The surface this minibinder covers is the exposed edge of a β-sheet and the largely hydrophobic patch beside it, on an FBA_2 domain-containing protein from Caenorhabditis tropicalis.

Target sequence: MPQENVQVDVFPLLRLPLVAKEHVLCMMTPFELNNFRLEIPEGLDRLEVNRSKFINYEHLLRVKARNIVLKGSILTNQEINRFLKSWMACESHLDLESFKINASGFNPMKEIIMDVPHEVAIGLDAISEKFPSYITLTSGYNIKRSDGKEATVCLSQWYDMFLLIH

Starting binder, 83 residues: SDDDDRGIRRKPFLRIDLIYDDDGTPYLRLTLVIEDRDIDDPDDPNPPRRKYVWDVNLETGEVTELDYDDVDIDESPFDAFLA

All structures and changes in binding described here come from computation, not experiment.

At the start, binder P12, L14 and I16 form backbone hydrogen bonds with target D45, R46, E48 and N50, so the binder's first strand extends the target's sheet. Its other strands, a loop and a helix add side-chain contacts. Each variant is made from, and compared with, the best design so far, called the parent.

The first variant changes R to K at position 15 and L to N at position 28. R15, on the first strand, rests against target E48, and L28, on the second, against target F54. If the binder is edited this way, it is predicted to bind far less strongly. K15 still meets target E48, but N28 lies against target L33 and the binder docks differently. Putting a polar amide among hydrophobic residues is the likelier cause, though neither change is tested alone.

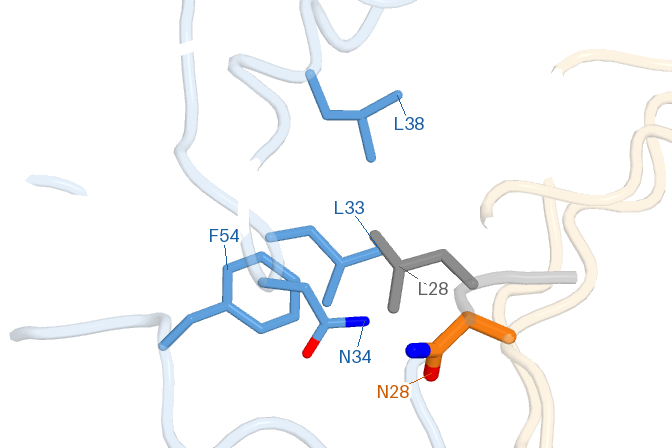
L to N at position 28 near target L33, N34, L38 and F54, with the old side chain gray, the new one orange and target residues blue. Only one of the repeated predictions is pictured each time, with dashes for its possible hydrogen bonds; some don't hold up in repeat predictions, and the text doesn't count them.

The next variant has L to D at position 58, a loop site touching target F36, and F to L at position 81, a helix site touching target K100 and F162. Predicted binding is essentially preserved, and the parent stays. D58 remains on target F36, while L81 moves to target K130 and F131, suggesting that neither original side chain is essential.

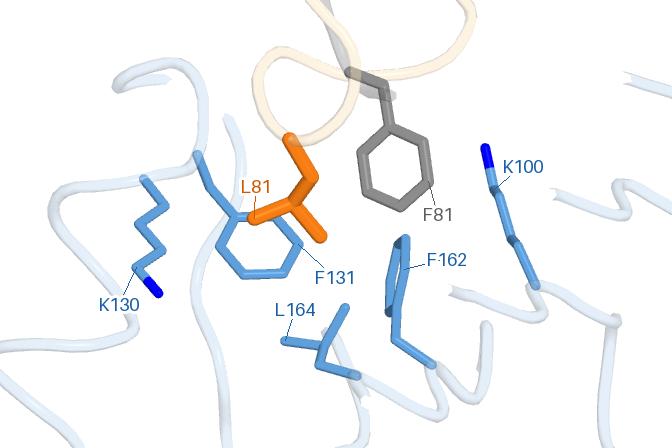
F to L at position 81, with target K100, K130, F131 and F162.

Binder A80, in the helix, has no lasting contact with the target. Once A to E at position 80 is introduced, the modelled interaction persists much as before. The glutamate only grazes target Y134, probably too lightly to matter, and is not kept.

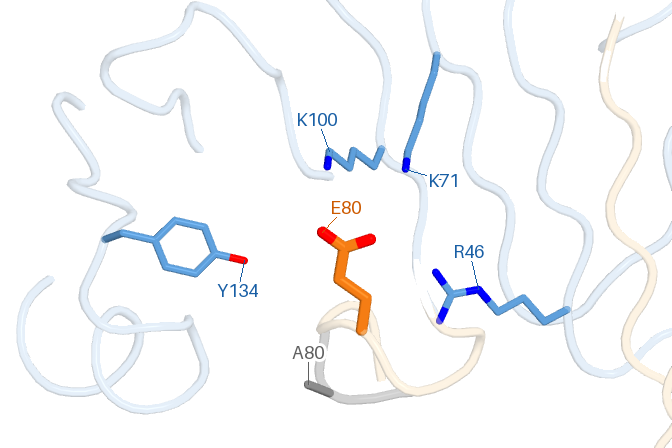
A to E at position 80, with target R46, K71, K100 and Y134.

On the first strand, P12 nestles against target L25 and L44, and L18 against target R51. If the binder takes P to K at position 12 and L to P at position 18, it is expected to bind more strongly, and this variant becomes the parent. In a shifted pose, K12 keeps the strand pairing and target L44, and adds a backbone hydrogen bond to target D45. P18 meets target R51 and F54, with a backbone hydrogen bond to the arginine. Binder D17 trades its hydrogen bond to target N50 for a salt bridge with target R51. Lysine supplies the backbone NH that proline lacks, which may suit the paired stretch, while proline may steady the strand's far end. The two contributions cannot be separated.

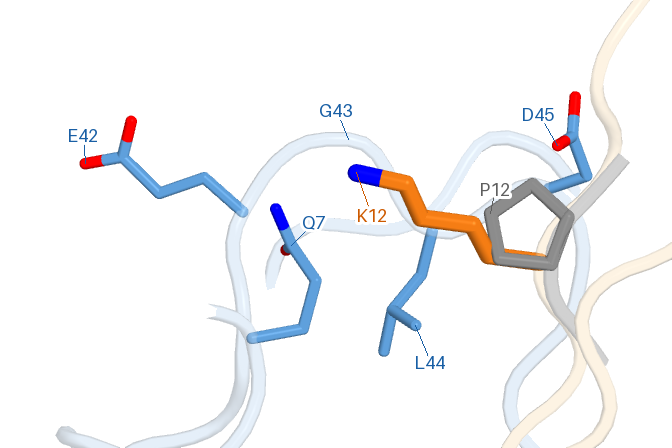
P to K at position 12, the old binder overlaid on the new pose, with target G43, L44 and D45.

Next come I to E at position 16, where the isoleucine sits on target L47 and V49, and L to A at position 30, where the second-strand leucine brushes target L14. Computed binding is greatly diminished. E16 keeps its backbone bonds but now lies against target P30, A30 makes no stable contact, and binder P18 and L28 both lose target F54. A charge on this hydrophobic patch is probably costly, though the smaller residue at position 30 may contribute.

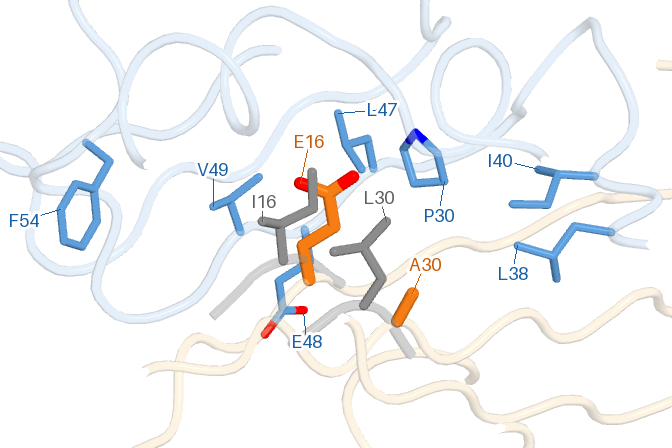
I to E at position 16 and L to A at position 30, with target P30, L47, V49 and F54.

Binder L14, on the first strand, fits against target I40, L44 and L47, while L58 now skims target A20. Once L to M at position 14 and L to F at position 58 are introduced, the predicted interaction is about the same, so neither is kept. The pose adjusts, with M14 meeting target P41, L44 and L47, and F58 reaching target L33 and F54. Flexible methionine seems an adequate substitute for leucine.

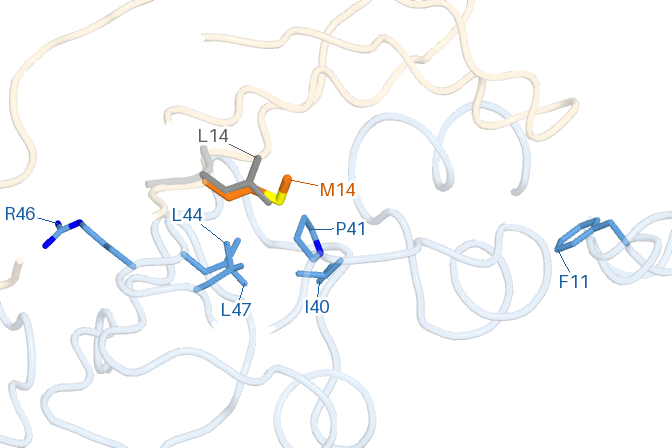
L to M at position 14, with target I40, P41, L44 and L47.

In the helix, binder P77 makes a backbone hydrogen bond to target R46. If the parent receives P to S at position 77, it is predicted to bind more strongly, and the change is carried forward. S77 itself only brushes target E48, but the binder resettles. Its W54 gains target L16, F81 moves from target V69 to D45, L82 leaves target F131, and D17 swaps its salt bridge for the earlier hydrogen bond to target N50. The benefit looks indirect, perhaps because removing a rigid proline allows a better overall fit.

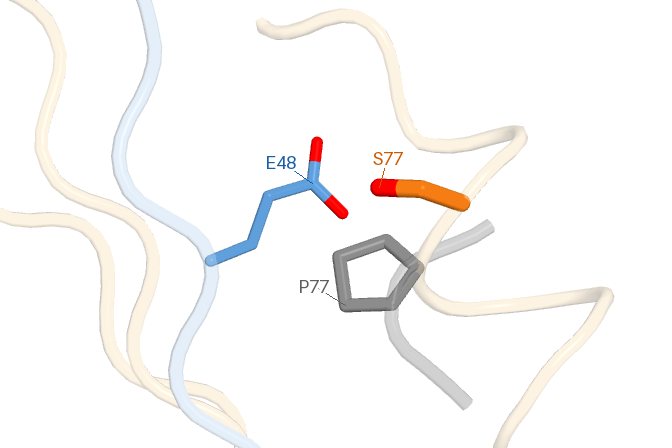
P to S at position 77, the old binder overlaid on the new pose, with target E48.

Another variant pairs L to I at position 14 with F to V at position 81. In the parent, L14 touches target I40, L44 and L47, and F81 touches target D45 and R46. Modelled binding is diminished. I14 exchanges target I40 for P41, and V81 scarcely reaches target K130. Binder F13 loses target E48 and W54 loses target L16, although R15 and D17 gain salt bridges to target E48 and R51. Since variants with M14 or L81 hold up, β-branching or valine's small size may be responsible, but either site could be at fault.

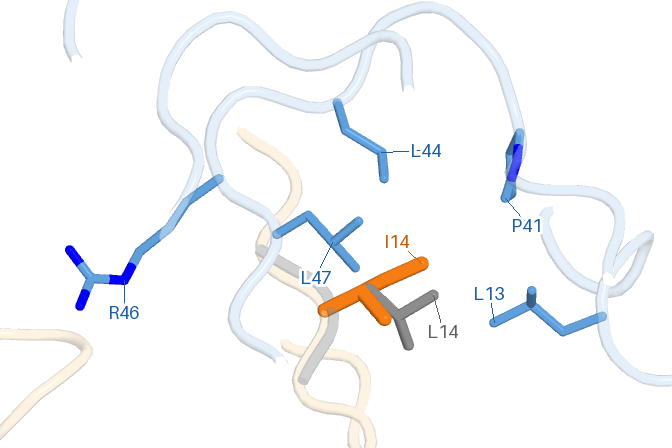
L to I at position 14, the old binder overlaid on the new pose, with target P41, L44 and L47.

Binder E65, on the fourth strand, leans on target P17. Once E to K at position 65 is introduced, the computed interaction weakens. K65 finds no steady partner and the pose shifts. Despite some new contacts, binder F13 loses target R46 and E48, and binder L14 loses target I40. In the starting design E65 forms a salt bridge with target K21, so a positive charge may be unwelcome in this neighbourhood.

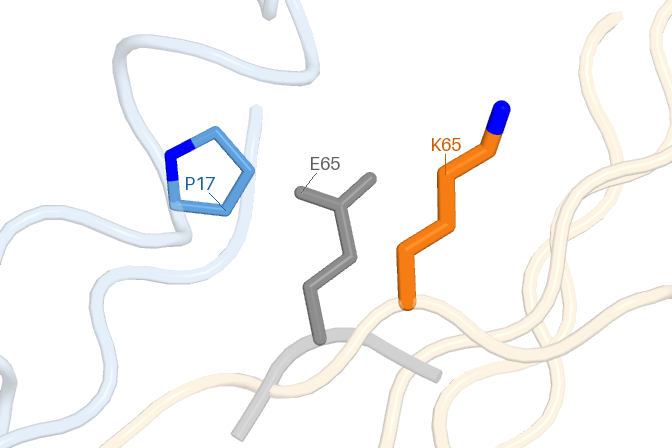
E to K at position 65, with target P17.

Binder K12 lies along target L44 and hydrogen-bonds to the backbone of target L25. If the parent is edited by K to T at position 12, it is expected to bind about as strongly, and lysine stays. Threonine gives up both contacts but keeps the strand pairing and bonds to the backbone of target D45. The backbone may matter more here than the charge.

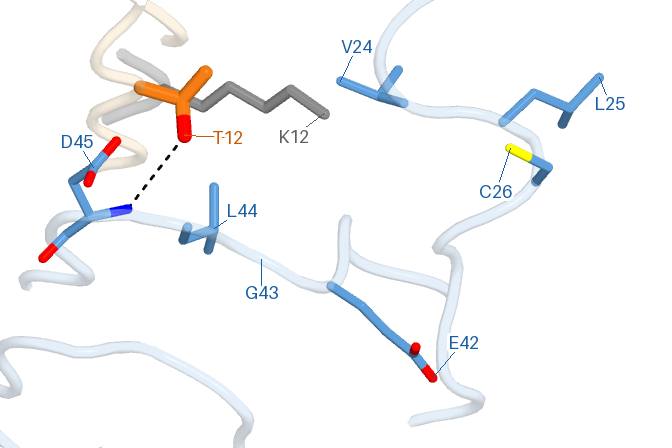
K to T at position 12, with target L25, L44 and D45.

D to E at position 3, in the opening loop, comes together with A to E at position 80, and neither original residue holds on to the target. Predicted binding is roughly preserved, leaving the parent in place. Neither glutamate engages the target, which probably explains the indifference.

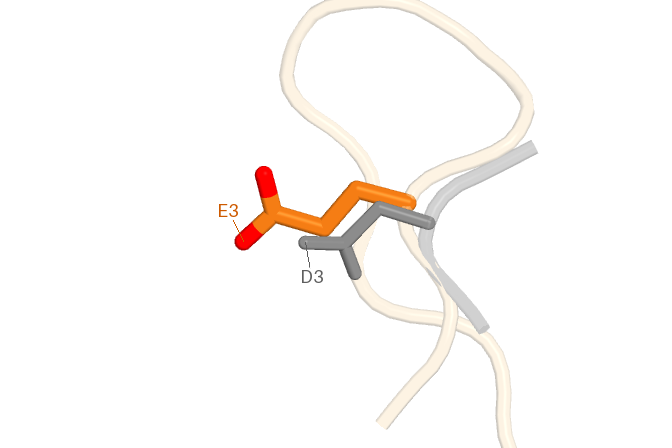
D to E at position 3, the old binder overlaid on the new pose, with no target residue close enough to draw.

Binder R6, in the same loop, and D38, on the second strand, also lack steady partners. Once R to P at position 6 and D to R at position 38 are introduced, the modelled interaction is essentially unaltered. The pose shifts, but neither new residue gains a contact, and the parent stands.

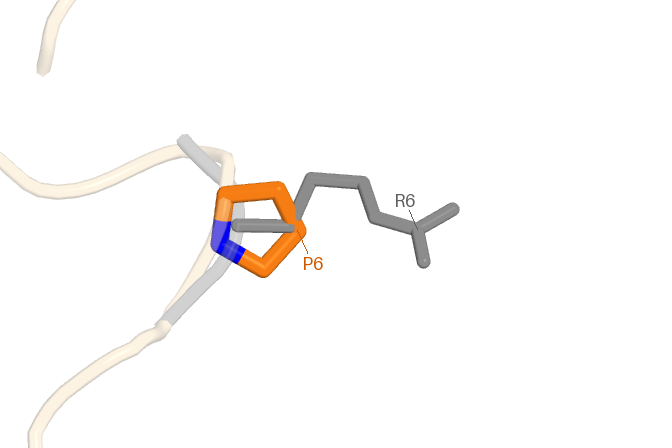
R to P at position 6, the old binder overlaid on the new pose, with no target residue in range.

I to E at position 16 now accompanies L to I at position 32. I16 covers target L47 and V49, while L32, on the second strand, lightly touches target L16 and L44. If both changes are made, the binder is predicted to bind far less strongly. It adopts a different pose, with I32 against target A20. E16 keeps the strand pairing and target V49, and adds hydrogen bonds to target N50 and R51, but loses target L47. Both variants carrying E16 suffer badly, which suggests that polar bonds cannot replace hydrophobic packing here.

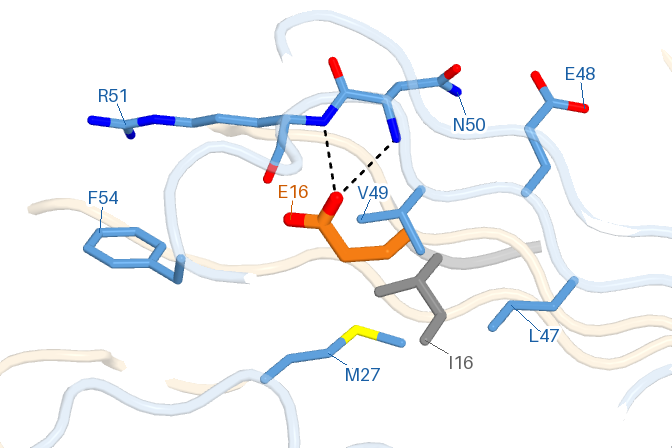
I to E at position 16, with target L47, V49, N50 and R51.

The next variant has E to V at position 59, a loop site that does not engage the target. Computed binding is about preserved, and the change is set aside. Valine makes no contact either. As the pose shifts, binder W54 loses target L16 and P17, and V63 loses target L14. The contacts do not explain why this costs so little.

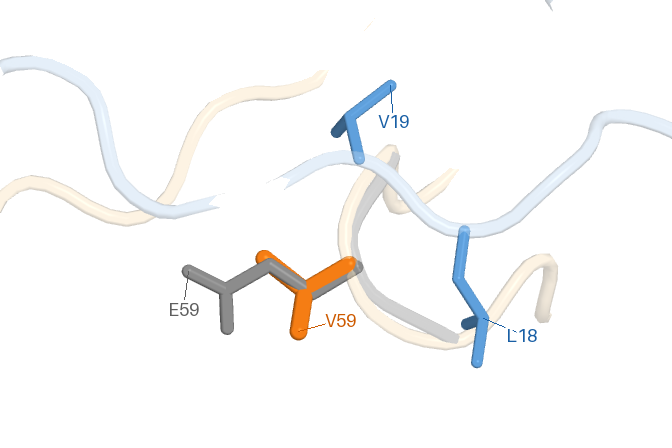
E to V at position 59, the old binder overlaid on the new pose, with target L18 and V19.

Binder D4, in the opening loop, has no regular partner on the target. Once D to R at position 4 is introduced, the predicted interaction holds about level, and the parent stays. The arginine comes near the like-charged target R66, a repulsion that a mobile loop can perhaps ease.

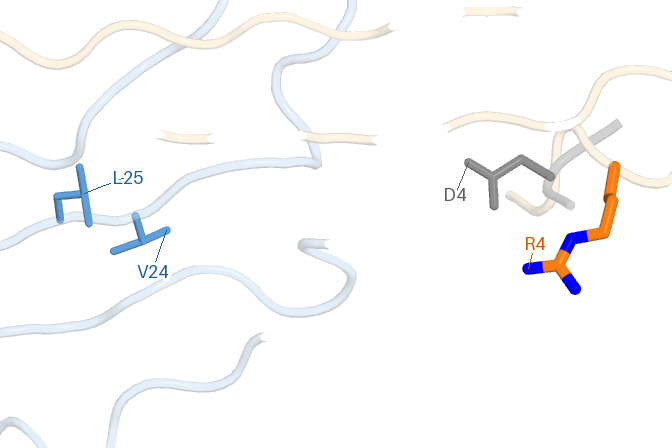
D to R at position 4, with target V24 and L25.

Binder S1 makes no stable contact, and Y20, on the first strand, just grazes target R51. If the binder takes S to N at position 1 and Y to E at position 20, it is expected to bind about as strongly, so neither is kept. Neither new residue engages the target, though binder W54 gains target L18 and V56 gains target L38. Both changed sites appear peripheral.

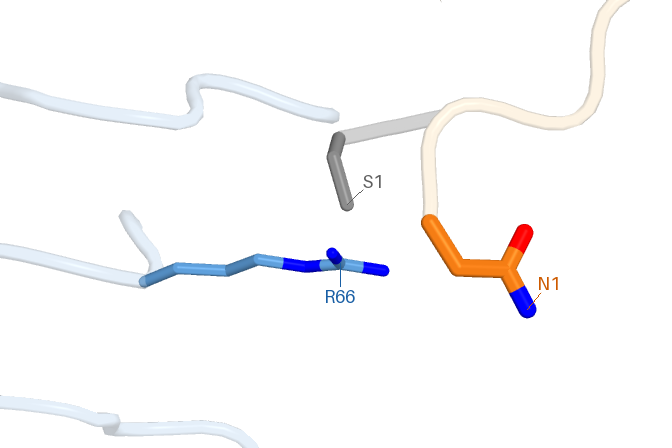
S to N at position 1, the old binder overlaid on the new pose, with target R66.

D to E at position 3 is then combined with E to V at position 59, both at loop sites without steady target contacts. Modelled binding is again largely preserved. The new residues remain unengaged, as in the earlier variants, and the parent is retained.

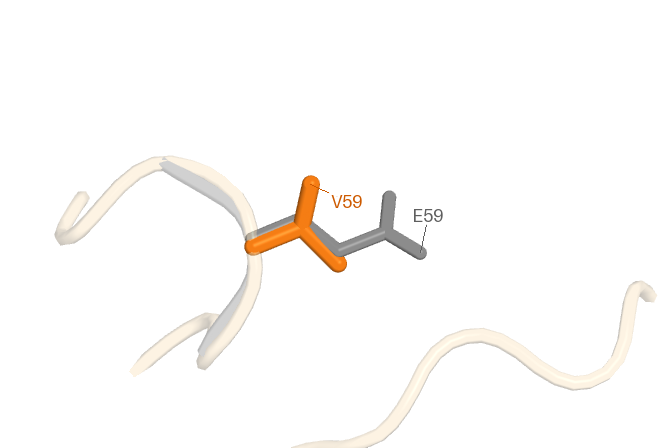
E to V at position 59, the old binder overlaid on the new pose, with no target residue near enough to show.

The best design carries P to K at position 12, L to P at position 18 and P to S at position 77, and is predicted to bind far more strongly than the start, with a confidently modelled interface.

Final binder: SDDDDRGIRRKKFLRIDPIYDDDGTPYLRLTLVIEDRDIDDPDDPNPPRRKYVWDVNLETGEVTELDYDDVDIDESSFDAFLA

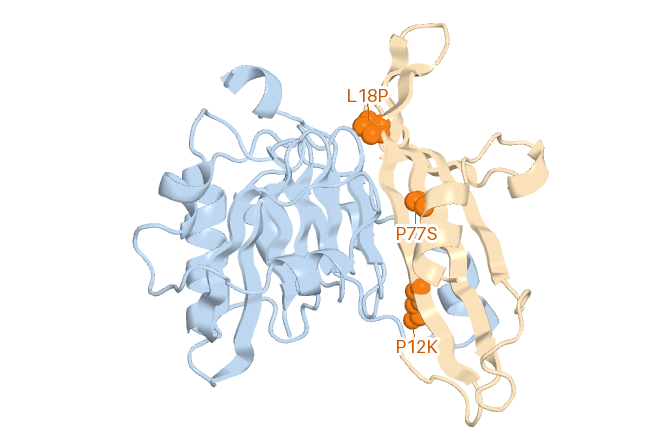
The final complex, with the target pale blue, the binder pale orange and the side chains that differ from the start as orange spheres.

The predictions favor a binder that extends the target's sheet, pairing the backbone of positions 12, 14 and 16 with target D45, R46, E48 and N50. Position 12 accepts lysine or threonine, both of which offer a backbone NH. Position 14 suits leucine, and apparently methionine, against target L44 and L47, and position 16 suits hydrophobic isoleucine over target L47 and V49. Binder P18 and L28 cover target F54, while W54 and E65 rest on target P17, and serine is preferred to proline at position 77.

The predictions argue against lysine at position 65 and, from paired changes, against glutamate at 16, asparagine at 28, and isoleucine at 14 together with valine at 81. The changes tried in the loops and at positions 20, 38 and 80 make little predicted difference, so what appears to count most is a well-paired first strand with hydrophobic side chains packed alongside it.